# Mutations in a minibinder against a gamma-butyrobetaine hydroxylase-like domain

The target was the gamma-butyrobetaine hydroxylase-like N-terminal domain-containing protein from Myxococcota.

Target sequence: MDPRFRCKAIKSPRGGKVTEIEWGDGHRGVYPHDILRGYCPCAGCQGHEGTIKFQYPTGVQLELDGIEPVGNYALRLTWFDGHGSGLYSYVYLRALCHCDECRPGAMKDDRSELPRS

Starting binder sequence: QNPLVRRGRRILRRLMREGLARIFPQKDREVAIFFISRKKGKEEPHLKIGPEDEALAAVARIVQ

Here is the predicted structure of the unmutated complex.
């Protein structure tokens, strides 16, 4: 497996709305919860369209409840509003990283449509 | 063998009894361990994926 897409560890530091992922290549990914929830790829959030559109989540939609691996290729994230149907592939998560290297400056504010993984 | 691994296993058993941890099998004899650490009354979810001994050692370091 390409180490850029191997998930080794995840934590959601207290007091923040950010989740961190340690990747197999040593990259430490940064995932604001509005990015994760807003780009949830599930059919309920996105329908069956050809792209993933940002959904502008608020409130308890941004509070992460649980993290479950699905096979060896994805995570299921669950949120305190009860939403848990999103399967985030590791390839998709690596592309969503919002650290300063991956998204410098104003790129952190981009909410453009994404291709489906 | 590794005292951190033994401690991690003990902590994990306790967290599982409390509903604060789950183990998921992975490919190639790895595991994924979901657990909630608690510090000053605040809960912090974690997932550690890897060989069992390494994942258990991580539980012990994080939960203390």

All structures and binding effects described here were computed, and none was measured.

## Step 1: E30→Q + F34→M

On the binder's second strand, E30 formed a salt bridge with target R6, and F34 lay against target G66 and I67. The double mutant was predicted to bind much worse than the starting design, which remained the reference. No reliable complex emerged. Losing the charge pair or the flat aromatic surface could each have been responsible.

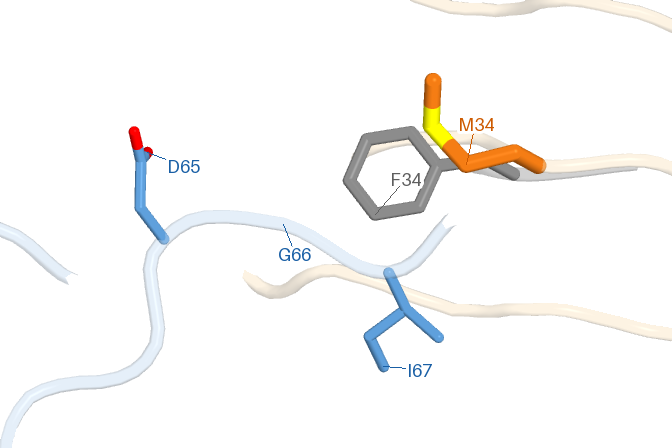
F34→M beside target D65, G66 and I67, with the old side chain in gray, the new one in orange and target residues in blue. These views use one predicted model apiece and draw its polar contacts as dashes; the text counts only contacts that most of the models share.

## Step 2: F34→Q + G41→Y

Binder F34 covered target G66 and I67, while G41, in a loop, only grazed target R14. The predicted effect of replacing both was strongly negative, and the binder could not be placed with confidence. A polar amide may have been a poor partner for I67, or the loop may have needed glycine's flexibility.

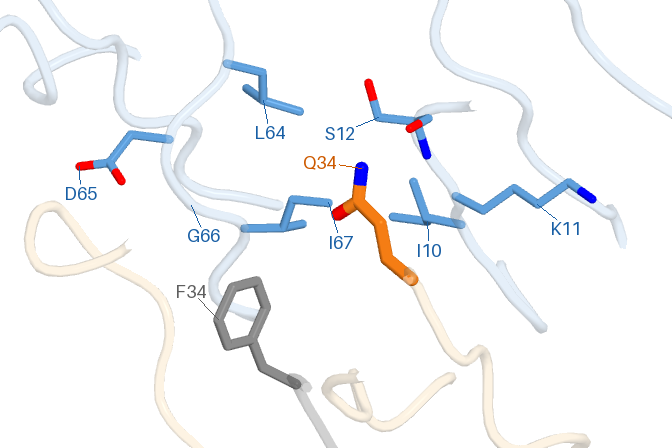
F34→Q, overlaid on the reference pose, near target I10 to S12 and L64 to I67.

## Step 3: F24→Y + K48→Y

Binder F24, on the first strand, rested on target E68 and P69, and K48, on the third, brushed target K8 and A9. The pair of mutations was predicted to be neutral and was not kept. Y24 preserved the ring's contacts and Y48 settled against A9, a small surface that apparently offered little to gain.

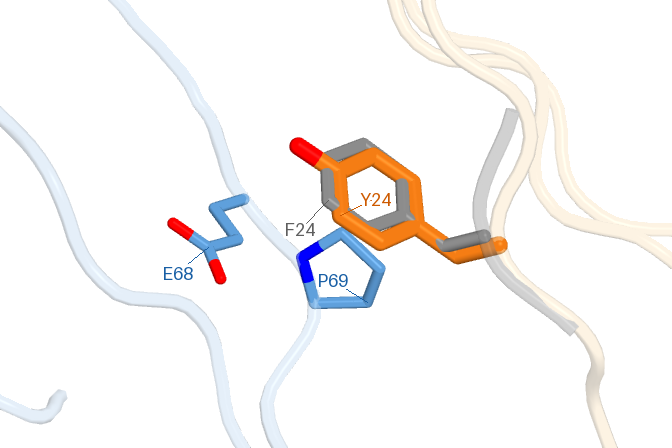
F24→Y beside target E68 and P69.

## Step 4: L47→I + K48→N

Binder L47 joined the third strand to target I10 through a backbone hydrogen bond, and its side chain met target I10, I67 and P69. Its neighbour K48 made only marginal contact. The variant was predicted to bind far worse and had no well-defined binding mode. Isoleucine branches closer to the backbone than leucine and may have fitted poorly, while asparagine tends to disfavor strands. The two effects could not be separated.

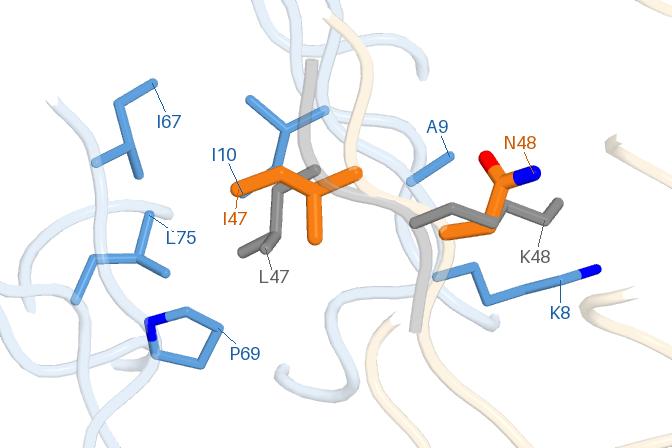
L47→I + K48→N with target K8, A9, I10, I67, P69 and L75.

## Step 5: F24→Y

The binder ring lying on target E68 and P69 was now mutated alone. Predicted binding was essentially unchanged, and the reference stood. Y24 held the same partners, and binder P45 picked up a contact with target R14. The ring probably did the work at position 24, with the hydroxyl adding little. Comparison with step 3 suggested that K48→Y had also been roughly neutral.

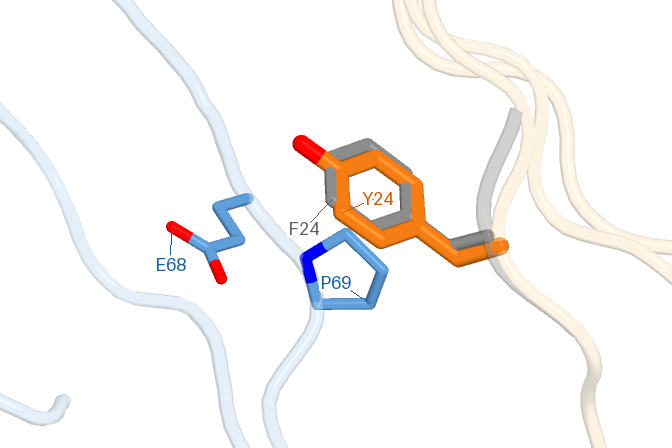
The single mutation F24→Y next to target E68 and P69.

## Step 6: Q26→H

Q26, on the binder's first strand, made a hydrogen bond to the backbone of target G71. Histidine there was predicted to be strongly deleterious, leaving the binder's position uncertain. Its rigid ring may have been unable to follow the path taken by the slender, flexible glutamine.

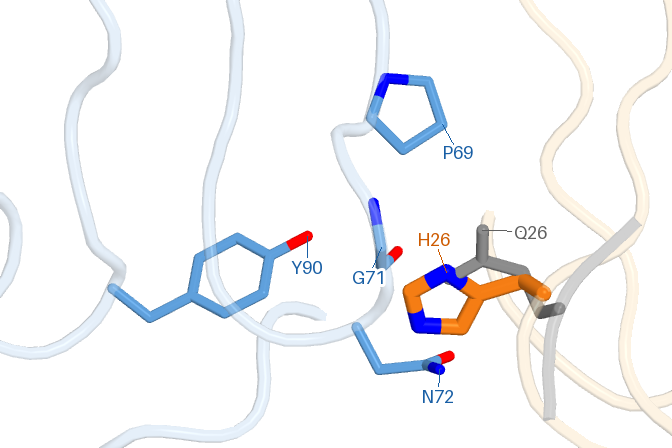
Q26→H, superimposed on the reference pose, with target P69, G71, N72 and Y90.

## Step 7: L4→E + A58→T

Binder L4 and A58 sat in the first and second helices, and neither had a lasting contact with the target. This variant was predicted to bind better and became the reference, so both mutations were carried forward. E4 and T58 also stayed clear of the target, and contacts therefore did not explain the gain. An indirect effect on the binder's fold or charge was possible, but could not be assigned to either mutation.

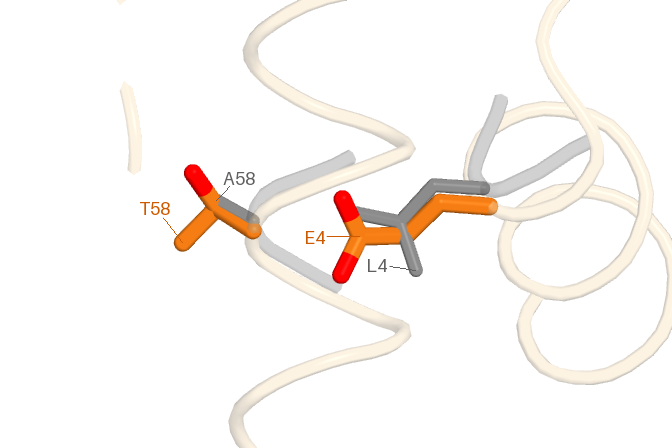
L4→E + A58→T, with no target residue near enough to be drawn.

## Step 8: K40→E + L47→V

Binder K40 lay in a loop without a steady partner, whereas L47 nestled among target I10, I67 and P69. The predicted effect was negative, and the pair was dropped. V47 kept the backbone bond to I10 and still touched I10 and I67, but no longer reached P69. E40 remained unengaged. The shorter side chain was a plausible cause, although the charge reversal could have contributed.

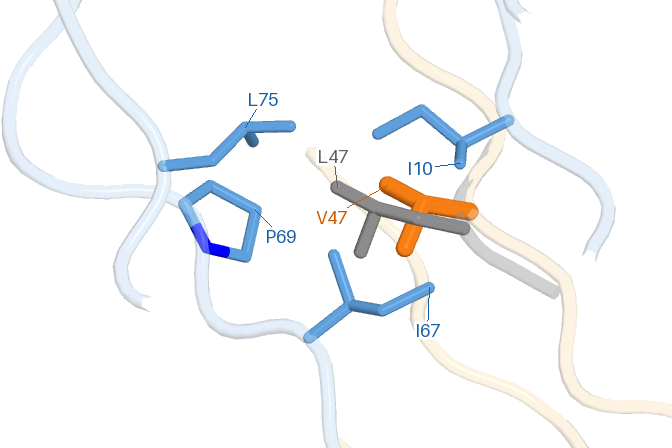
L47→V among target I10, I67, P69 and L75.

## Step 9: K48→F

Binder K48 skimmed target K8 and A9. With phenylalanine in its place, the design was predicted to bind worse. F48 made the same faint contacts, which left the loss unexplained. Since tyrosine had been tolerated, ring size was an unlikely cause; the position may have preferred a side chain with a polar tip.

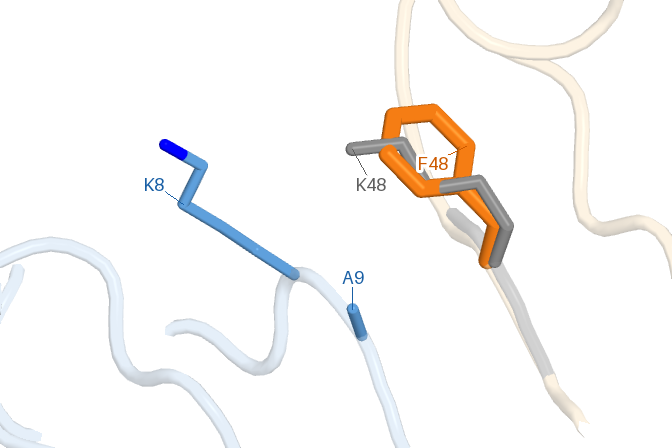
K48→F beside target K8 and A9.

## Step 10: L47→Y

The binder leucine that bridged target I10, I67 and P69 was replaced on its own. The mutation was predicted to be highly deleterious, and no trustworthy arrangement of the two proteins was found. Tyrosine was probably too large for this hydrophobic site, where its hydroxyl might also have lacked a partner.

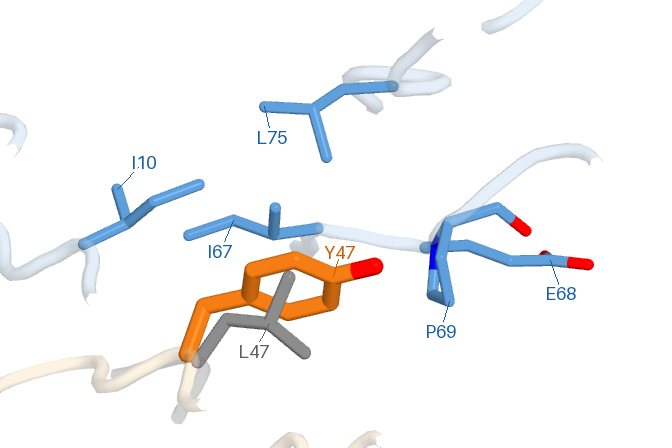
L47→Y, placed in the reference pose, among target I10, I67, E68, P69 and L75.

## Step 11: I49→Q

I49, on the binder's third strand, leaned on target C7 and shared a backbone hydrogen bond with target K8. The glutamine variant was predicted to bind much worse, with no dependable docking geometry. Glutamine can make the same backbone bond, so the loss pointed to the side chain. Isoleucine likely supplied both nonpolar contact and a strong preference for the extended conformation needed in strand pairing.

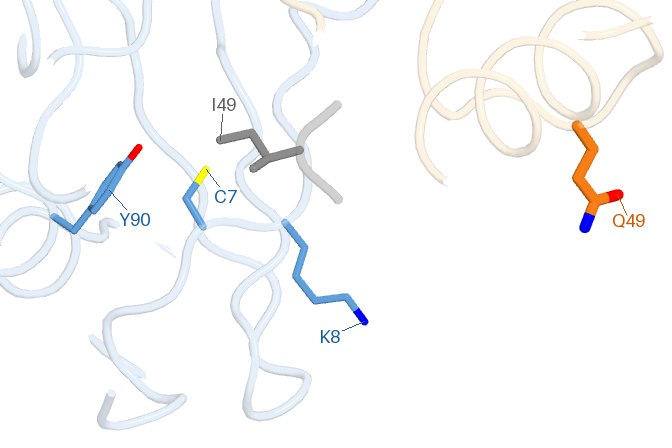
I49→Q, overlaid on the reference pose, with target C7, K8 and Y90.

## Step 12: E44→Q + K48→M

Along the binder's third strand, E44 touched target P13 and K48 lay at the fringe of target K8 and A9. The predicted effect was strongly negative, and the complex was too uncertain to yield contacts. Each mutation removed a charge while roughly preserving size, which suggested that charge or polarity mattered at one or both positions. Neither original residue had formed a salt bridge with the target, however, so the cause remained unclear.

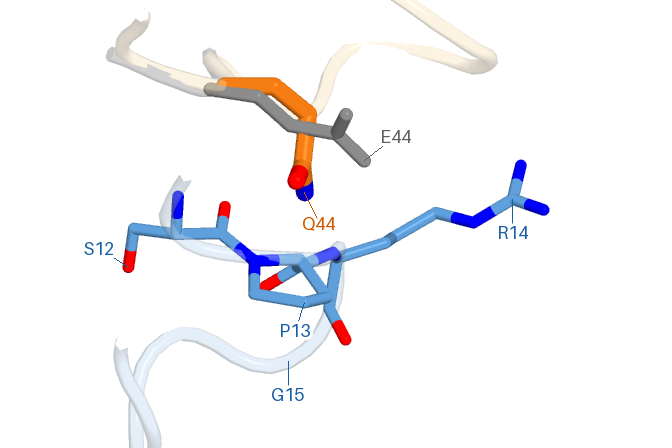
E44→Q, set into the reference pose, near target S12, P13, R14 and G15.

## Step 13: A32→L + I49→Y

Binder A32, on the second strand, put its methyl group against target P69, while I49 met target C7 and paired with the backbone of K8. Enlarging both was predicted to be severely deleterious. No convincing bound structure resulted. Either bulky replacement could have held the binder's sheet too far from the target for the backbones to pair.

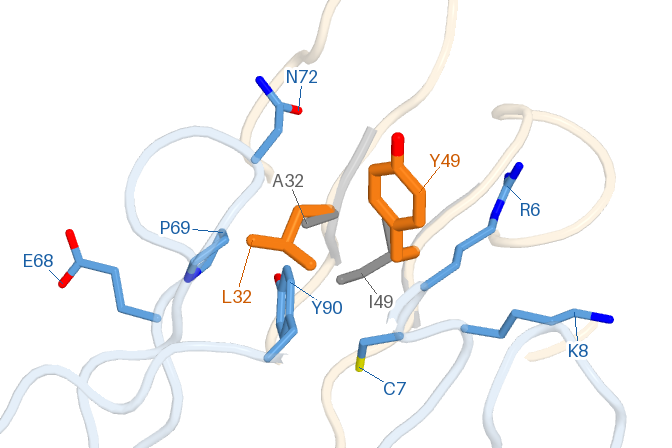
A32→L + I49→Y, superimposed on the reference pose, with target residues including C7, K8, E68 and P69.

## Step 14: Q26→R + L47→F

Binder Q26 bonded to the backbone of target G71, and L47 occupied the patch formed by target I10, I67 and P69. The double mutant was predicted to bind far worse and could not be positioned reliably. Crowding by a ring at position 47 would have matched the result of L47→Y, though the long, charged arginine may also have interfered.

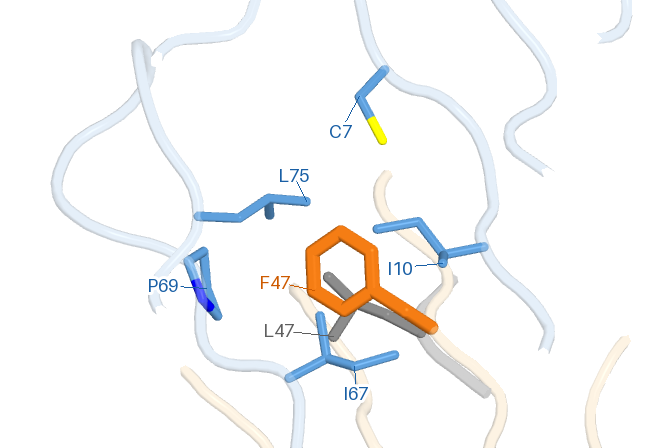
L47→F, shown in the reference pose, with target C7, I10, I67, P69 and L75.

## Step 15: P45→L

P45, on the binder's third strand, lay against target S12 and shared a backbone hydrogen bond with it. Leucine was predicted to be strongly beneficial, and this variant became the reference.

L45 kept the bond to S12, and its side chain reached target R14, L64, D65 and I67. Nearby, binder E43 now lay against target R14, forming both a backbone hydrogen bond and a salt bridge with it. Leucine probably covered a partly hydrophobic surface beyond proline's reach. Removing the proline ring, which restricts the backbone, may also have let the strand pair farther along the target.

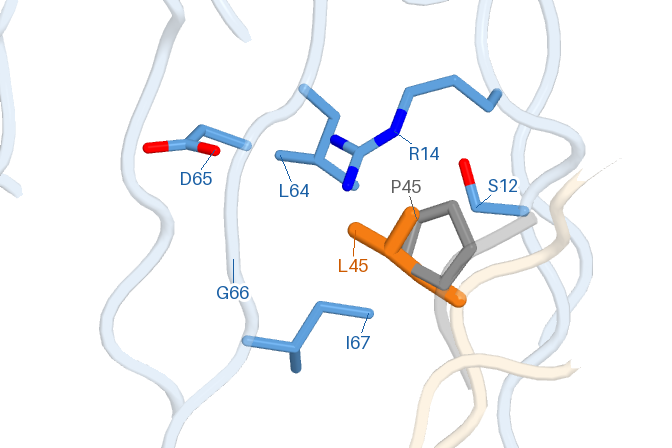
P45→L with target S12, R14 and L64 to I67.

## Step 16: Q26→M

In the new reference, binder Q26 still formed its hydrogen bond to target G71. Methionine was predicted to be neutral and was not adopted. M26 gave up that bond and instead rested on target P69 and N72. A flexible, unbranched side chain apparently could trade the polar contact for packing. The contrast with histidine was only suggestive, because L45 may have made the interface more forgiving.

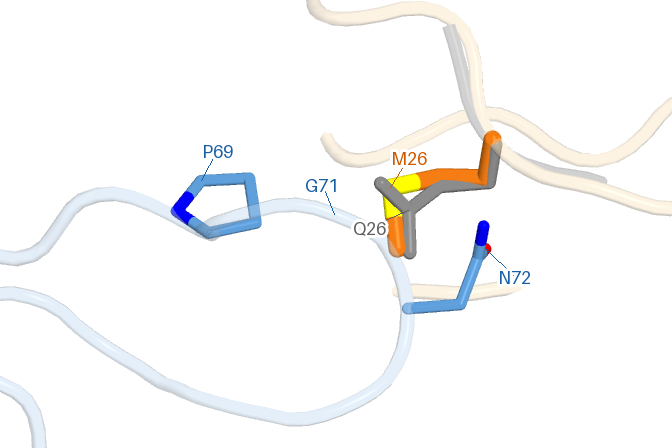
Q26→M beside target P69, G71 and N72.

## Step 17: F34→L + E44→D

Binder F34 covered target G66 and I67, and E44 now touched both K11 and P13 of the target. The variant was predicted to bind about as well as the reference, which was retained. D44 kept the same partners, but L34 only grazed I67. Binder L45 gained target G66 while losing R14 and L64, and binder A32 lost target P69. L45 may have partly filled in for the missing ring, while aspartate preserved the charge at position 44.

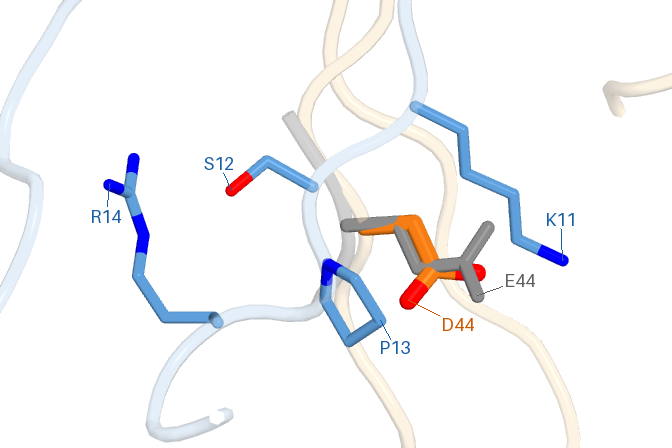
E44→D next to target K11, S12, P13 and R14.

## The final design: L4→E + P45→L + A58→T

The best design was the one from step 15. It was predicted to bind far better than the starting binder, and its confidently modelled interface also included a salt bridge between binder R22 and target E68.

Final binder sequence: QNPEVRRGRRILRRLMREGLARIFPQKDREVAIFFISRKKGKEELHLKIGPEDEALATVARIVQ

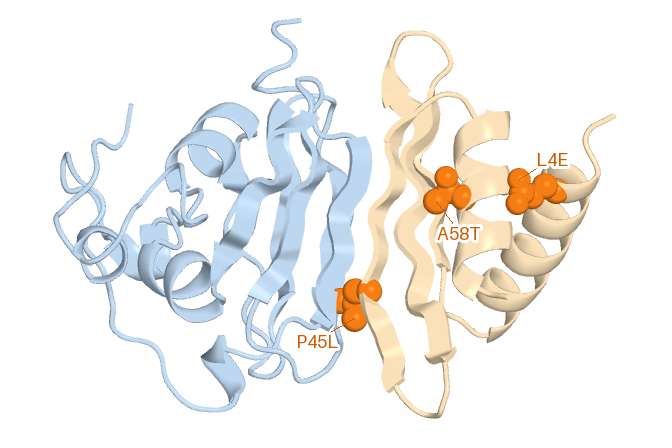
The whole final complex, with the target in pale blue, the binder in pale orange and the side chains that differ from the start as orange spheres.

## What the predictions favored

The predictions favored a binder strand paired with the target's backbone, with binder E43, L45, L47 and I49 bonded to target R14, S12, I10 and K8, respectively. Aliphatic side chains of suitable shape supported that pairing: leucine at 45 to reach target L64 and I67, leucine at 47 against I10 and I67, and isoleucine at 49 against C7.

Around this strand, the favored binder had an aromatic ring at 24 and a small residue at 32, both on target P69, and a flexible glutamine or methionine at 26. Position 34 carried phenylalanine, with leucine tolerated alongside L45 and D44. Binder K27 and H46 met target N72 and K11, while binder R22, E30 and E43 complemented the charges of target E68, R6 and R14, although none of these was tested alone.

The clearest things to avoid were proline at 45, tyrosine at 47, glutamine at 49, histidine at 26 and, less severely, phenylalanine at 48. Paired mutations argued more tentatively against other replacements for L47, added bulk at 32 or 49, a polar residue at 34, and loss of the negative charge at 30 or 44.